# A minibinder against a Desulfoluna phage tail assembly chaperone

The target is a Desulfoluna protein annotated as phage tail assembly chaperone protein, E, or 41 or 14.

Target sequence: MEIKLKKAITFEGKEIKTINLDLEGLTGEDMAQAEREYFATGGHPVVPLLTSSGFCAVLASRATDLPFEAIRALPIKDCHRVVSETQAFLLDTES

Starting binder: NNLSPSLRKKIRRFFLNAFITLLNLLGIVQEAFFEYMETGDAEKVMEKLEKDIEEHLDASADYQEELAKEVAEAA

Folding the sequences together gives this model.
Amino acid sequence: MEIKLKKAITFEGKEIKTINLDLEGLTGEDMAQAEREYFATGGHPVVPLLTSSGFCAVLASRATDLPFEAIRALPIKDCHRVVSETQAFLLDTES
Amino acid sequence: NNLSPSLRKKIRRFFLNAFITLLNLLGIVQEAFFEYMETGDAEKVMEKLEKDIEEHLDASADYQEELAKEVAEAA
């Protein structure tokens, strides 16, 4: 899916106006690695982990061409969309 | 009864957003608990908690409006 940013960002010298979020391409290994990265960077063990915007940002970064730091640096309303769509994907039981 | 798959998905996402808002509030409260256990500074933790809740609810309300608009446009 494509997310149109309310505020374009600059990443590696290029202006970015959209984020391509390929949540369907995520695997169980991506989930495991996102958990490891989240805890390795000092993430708190909130329950369930999908309630953590920090965790969902790490997982979302694995569905984009952007590093976690770029996702976290998004303006709050754009970051909220990325996190919210990731949470909706995890919760949606319909294929 | 015979809504397009795209319209049904937008409607489902609209209602799911309210649930996601509650889940994020649970996450925010848990983060405040951990921050208090780490710092012991109740005043600073409570100030940040209020700010985080307010920012989240504002962003969620903004996105809820956008989802409602997408449903209306697809109908």

All structures here are computed, and every effect on binding is predicted from them rather than measured.

## Helix 1 and the target's H44–V46 loop

The G27Y+F34T+S60T+Y63Q change is predicted to hurt binding badly. In the starting binder, F34 lies against target H44, P45 and V46, while Y63 on helix 2 rests on target H80, R81 and S84 and hydrogen-bonds to E85. Both rings go, and a bulky one replaces G27 close to the target. The candidate cannot be placed reliably, so the cause remains open.

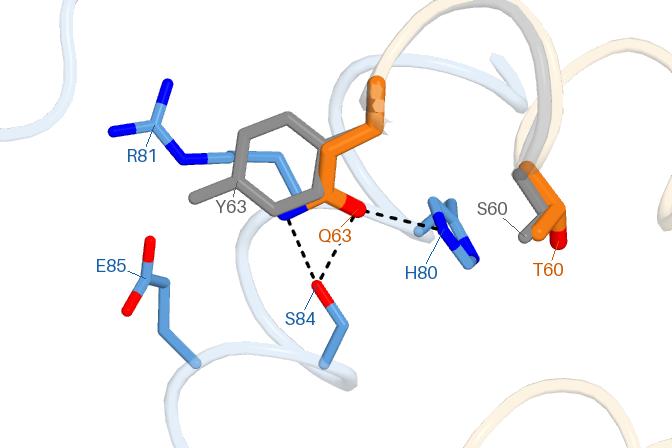
Y63Q and S60T near target H80, R81, S84 and E85, with old side chains gray, new ones orange and target residues blue. Only one of the repeated predictions is pictured each time, with dashes for its possible hydrogen bonds; the description keeps to bonds found in a majority of the models.

Predicted affinity after R12L+L16H+F19P+I20K is reduced. Binder L16, F19 and I20 form a hydrophobic patch over target A88 and L91. H16 and P19 lose touch with it, and L12 cannot keep the arginine's salt bridges to target D92 and E94. K20 finds hydrogen bonds to target S84 and Q87, apparently too little compensation.

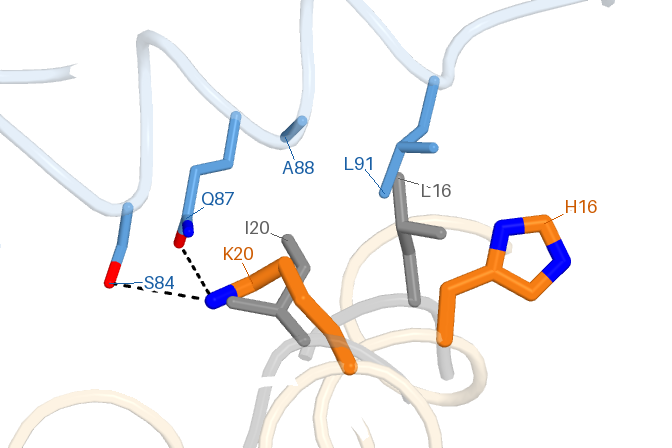
I20K and L16H beside target S84, Q87, A88 and L91.

For F34K, the model expects binding to fall. The phenylalanine covers target H44, P45 and V46, whereas the lysine reaches only H44, and binder E38 stops packing on that histidine. This lone substitution suggests that the loop wants a broad, nonpolar face, which a flexible, charged chain supplies poorly.

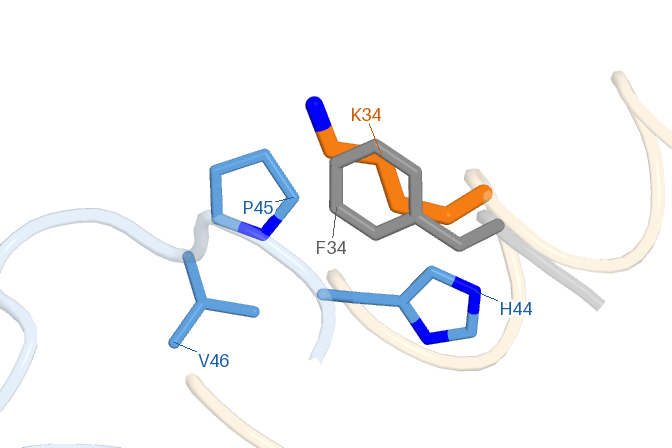
F34K against target H44, P45 and V46.

The L16I+F34Y+K44D+H56K variant should bind about as well as the running best, still the starting design. Y34 keeps the phenylalanine's loop contacts, consistent with the ring being what matters. I16 stays on target A88 but trades L91 for D92, K56 hydrogen-bonds to target H80, and binder position 44 remains off the interface.

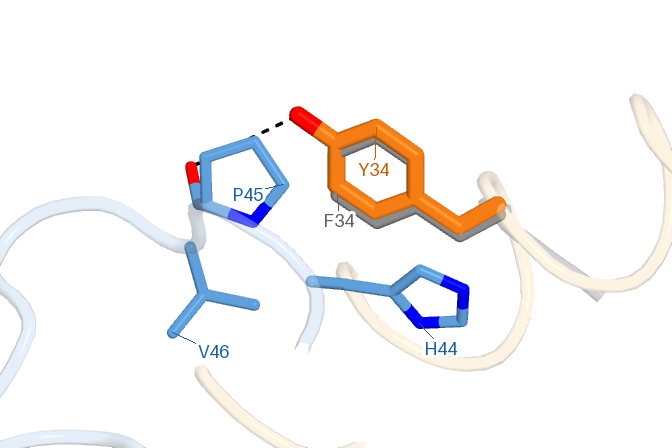
F34Y against target H44, P45 and V46.

## Helix 2 and the edge of the interface

With K69E, predicted affinity improves, and this candidate becomes the running best. Neither side chain makes steady contact with the target. Binder R13 gains packing on target E85 and binder Y63 loses it on target S84, which hardly explains the gain. An acid may suit the region facing target K6 and R81, but that is conjecture.

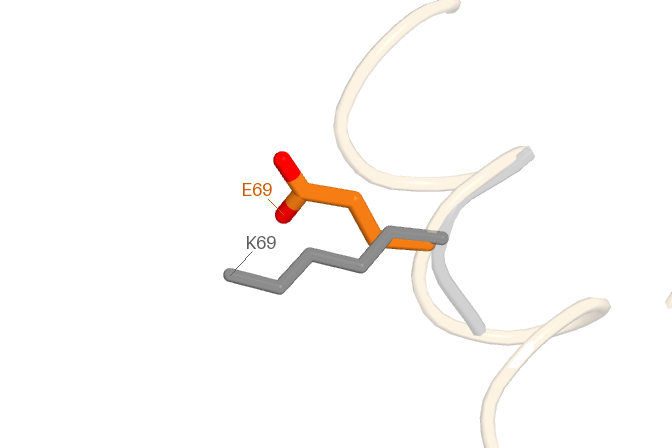
K69E, with no target residue near enough to be drawn.

The S60A change is predicted to weaken binding. Serine and alanine both only graze target H80. Farther away, binder R13 loses its hydrogen bond to target S84 and its packing on E85 and A88, while binder N17 picks up S84. Any cost therefore looks indirect.

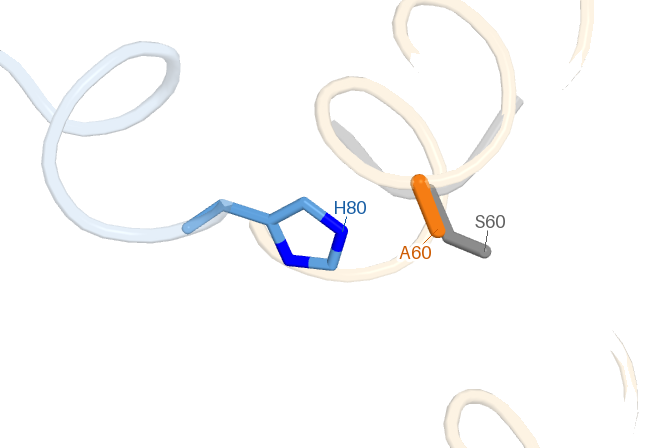
S60A next to target H80.

## The target's K6 and R81, and the contacts along helix 1

Modelled affinity after L23F+E31M+D62E+E66R drops sharply. F23 adds target P48 and L50 to the leucine's contacts with T51 and L91, and E62 keeps the salt bridges to target K6 and K77. However, M31 cannot make the glutamate's hydrogen bond to target H44, and R66 puts a positive charge beside target K6, where E66 pairs with K6 and R81. Those two are the likeliest culprits.

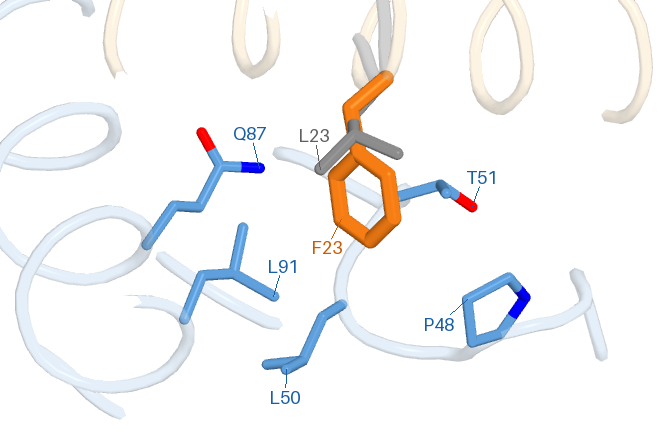
L23F among target P48, L50, T51, Q87 and L91.

For R13H+L16A+I20V+F34N, the model expects binding to fall steeply. H13 hydrogen-bonds to target E85 but lacks the arginine's salt bridge. A16 lets go of target L91 and scarcely reaches A88, although V20 keeps the isoleucine's partners. N34 bonds to the backbone of target P45 but leaves V46. Smaller side chains probably thin the packing at several places together.

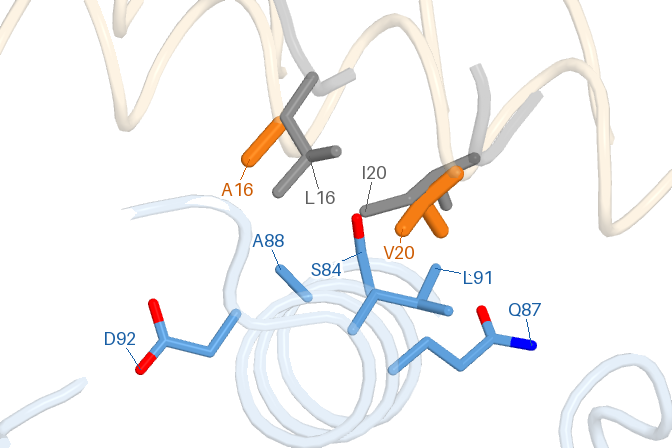
I20V and L16A near target S84, Q87, A88, L91 and D92.

The G27L+Q30L+E31F+F34E variant should bind far less tightly than the running best. L27 gains packing on target T51, but the hold on the loop all but disappears. L30 loses the glutamine's hydrogen bond to the backbone of target V47, F31 loses target H44 and only brushes V46, and E34 makes no lasting contact. The loop seems to need polar and nonpolar groups in particular places.

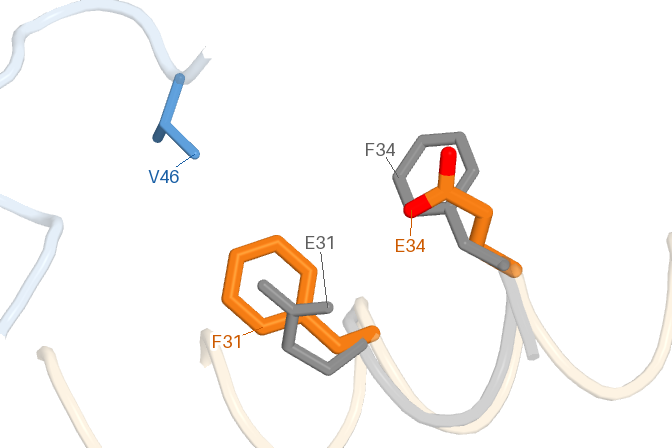
E31F and F34E near target V46, with the old binder laid onto the new pose.

With L16I+N24L+D58R+D62W, predicted affinity is much worse. L24 exchanges a hydrogen bond to target Q87 for packing on S53, V83 and Q87, and I16 shifts as it does in the earlier, neutral candidate. R58 and W62 give up the salt bridges to target K77, and W62 also the one to K6. Removing acids from this basic patch is a plausible cause, though not an isolated one.

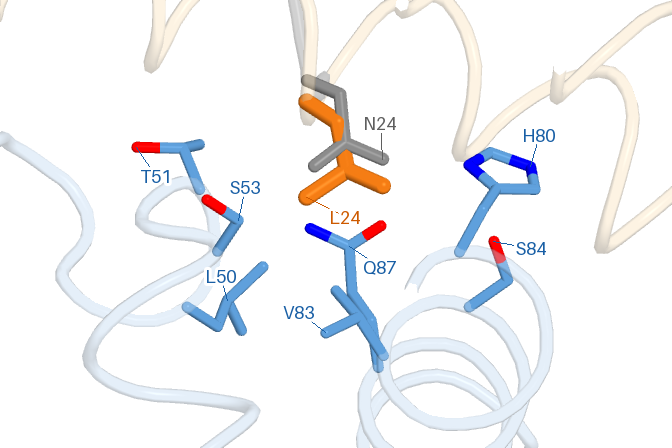
N24L among target L50, T51, S53, H80, V83, S84 and Q87.

The R12N change is predicted to be roughly neutral for binding. The arginine pairs with target D92 and E94, while the asparagine has no steady partner. Salt bridges near the target's chain end may be worth little, or new contacts from binder N17 and Y63 to target S84 may compensate. The running best keeps R12.

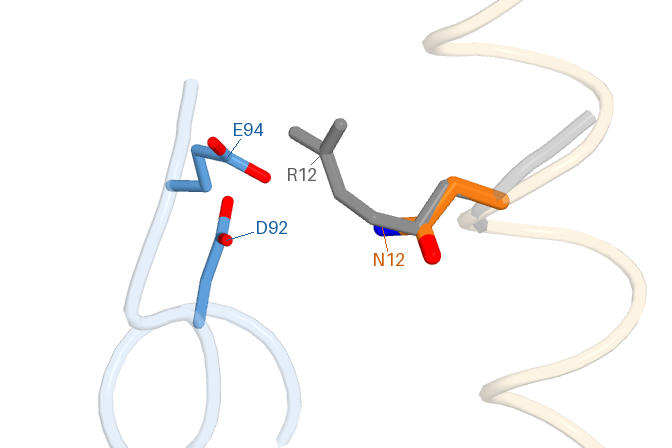
R12N beside target D92 and E94.

## Around target H80 and R81

Computed affinity after A32S+E50R+H56Y+S60A is reduced. Y56 packs on target H80, which the histidine only skims, and A60 remains marginal there. Binder positions 32 and 50 stay out of contact, and binder R13 loses packing on target E85. S60A, unfavorable alone on this same background, may contribute.

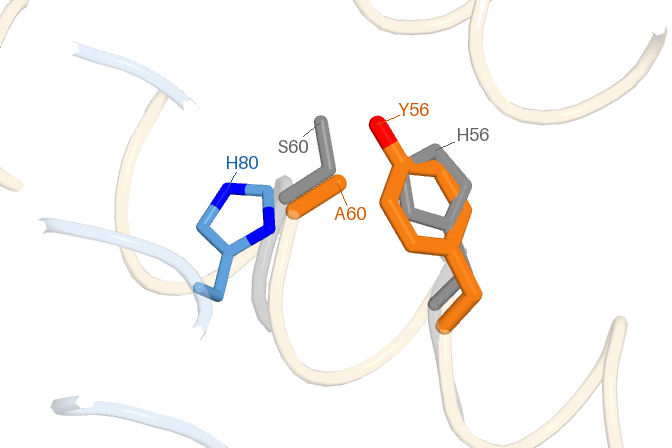
H56Y and S60A next to target H80.

For S6E+E50R+K51R+H56Y, the model expects binding to rise, and all these substitutions pass into the running best. Only Y56 touches the target, again laying its ring on H80. That is an appealing explanation, but the previous candidate also carries H56Y and E50R, so the accompanying substitutions evidently matter.

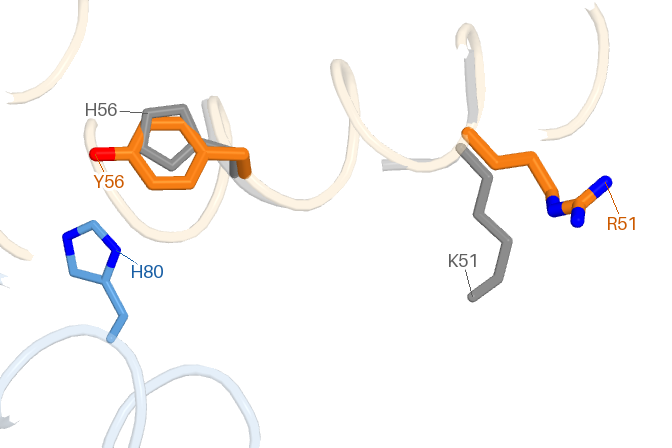
H56Y and K51R, with target H80.

The E31R+E38P+Y63E+E66Y variant should bind less tightly than the running best. R31 and P38 lose the glutamates' hydrogen bonds to target H44. E63 gains a salt bridge to target R81 but sits near the like charge of E85, the tyrosine's hydrogen-bond partner. Y66 packs on target R81 without the former salt bridges to it and K6. The polar losses probably outweigh the new pairing.

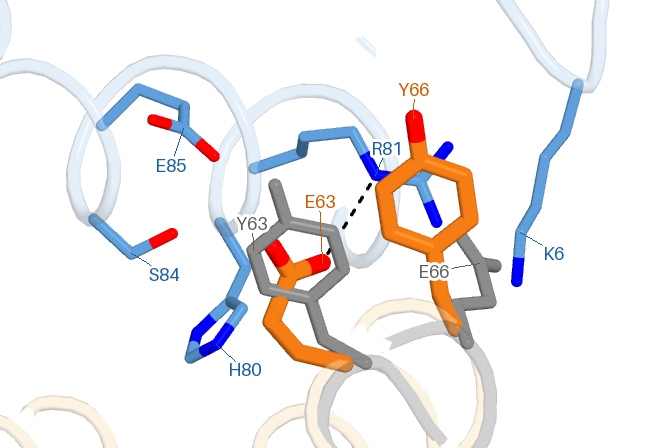
Y63E and E66Y near target K6, H80, R81, S84 and E85.

With E6S+F34Y+Y56E+Y63L, predicted affinity is about maintained, and the running best stands. Y34 again preserves the loop contacts, E56 swaps packing on target H80 for a hydrogen bond, and binder position 6 touches nothing. L63 keeps only target R81, with which binder E70 now forms a salt bridge. In this setting, neither helix 2 tyrosine appears indispensable.

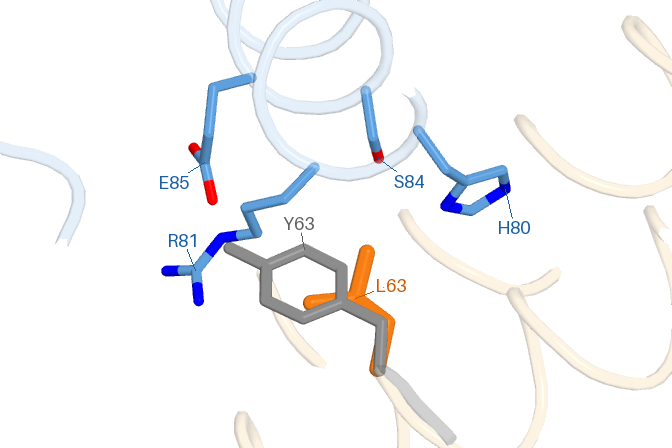
Y63L near target H80, R81, S84 and E85.

## Helix 1 and the target's C-terminal stretch

The R12F+N24V+E38D+Y63P change is predicted to hurt binding severely. It removes the side chains that pair with target D92 and hydrogen-bond to Q87 and E85, and shortens an acid that reaches target H44. Proline may also distort helix 2. No trustworthy binding pose emerges, so the new contacts cannot be read.

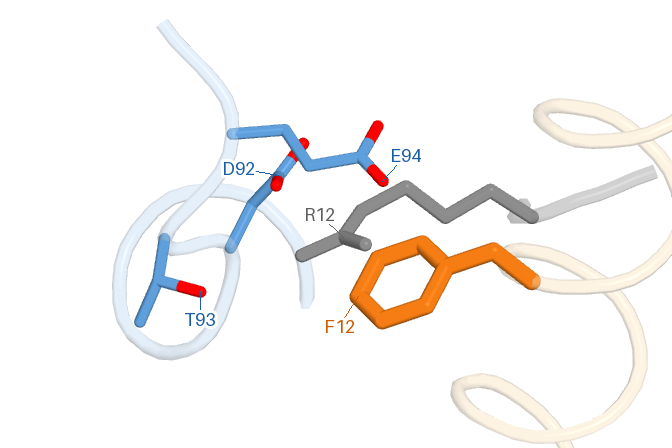
R12F near target D92, T93 and E94.

Predicted affinity after L16Y+L23Q+E31I+D62Q is greatly reduced. Both binder leucines on target L91 are replaced, by a larger and a polar side chain, along with the acids that engage target H44, K6 and K77. Again the model cannot settle on a complex, and no single substitution can be blamed.

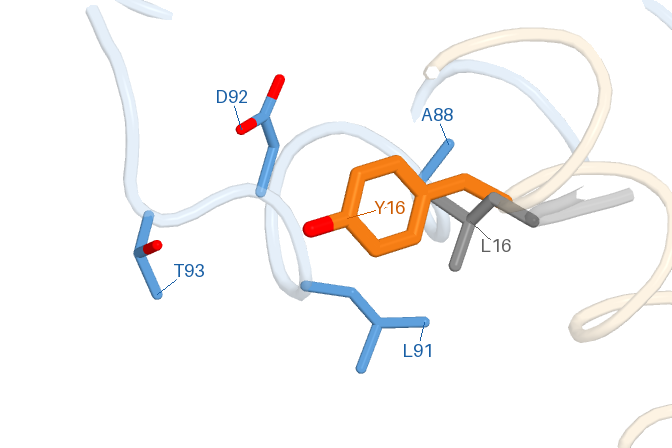
L16Y near target A88, L91, D92 and T93.

For F15L+A18P+T21I+S60A, the model expects binding to rise, making this the running best. Binder positions 15, 18 and 21 have no steady target contact before or after, A60 still only grazes target H80, and binder D62 loses its salt bridge to target K77. The contacts do not explain the gain. Since S60A is unfavorable alone on an earlier background, its effect may depend on context or be outweighed by changes within helix 1.

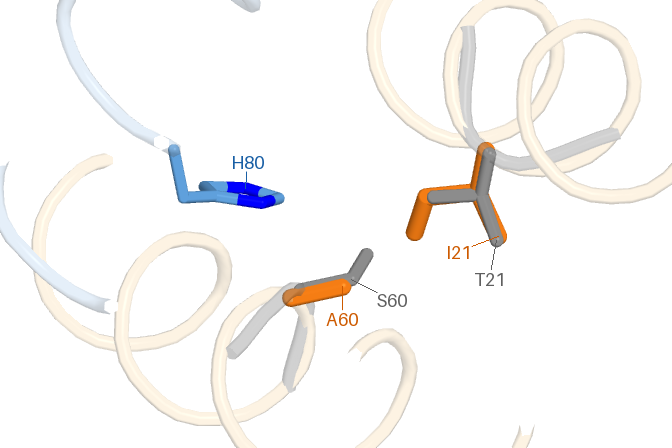
S60A and T21I, with target H80.

## What this target wants from a binder

The best design overall carries S6E+F15L+A18P+T21I+E50R+K51R+H56Y+S60A+K69E. It is predicted to bind far better than the start, with a confidently modelled interface.

Final binder: NNLSPELRKKIRRFLLNPFIILLNLLGIVQEAFFEYMETGDAEKVMEKLRRDIEEYLDAAADYQEELAEEVAEAA

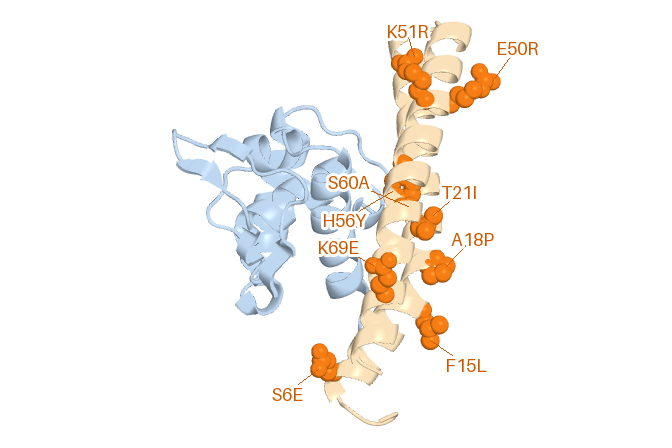
The final complex, with the target pale blue, the binder pale orange and side chains that differ from the start as orange spheres.

The predictions favor keeping the original core. Binder L16, F19, I20 and L23 provide a hydrophobic surface for target A88, L91 and T51, flanked by binder R13 pairing with target E85 and binder N24 bonding to target Q87. At the target's H44–V47 loop, they favor phenylalanine or tyrosine at binder position 34, supported by hydrogen bonds from binder Q30, E31 and E38. On helix 2, they favor acids at 58, 62 and 66, facing target K6, K77 and R81. Binder positions 12, 56 and 63 look more tolerant, although the best design has arginine at 12 and tyrosines on target H80.

The predictions disfavor a charge at binder position 34, a smaller or more polar hydrophobic patch, and positive charge facing the target's basic residues. Only the first has support from a single substitution, while the others are inferred from combinations. Most of the retained substitutions make no steady target contact, so the predictions also favor exploring the binder's periphery while leaving its core in place.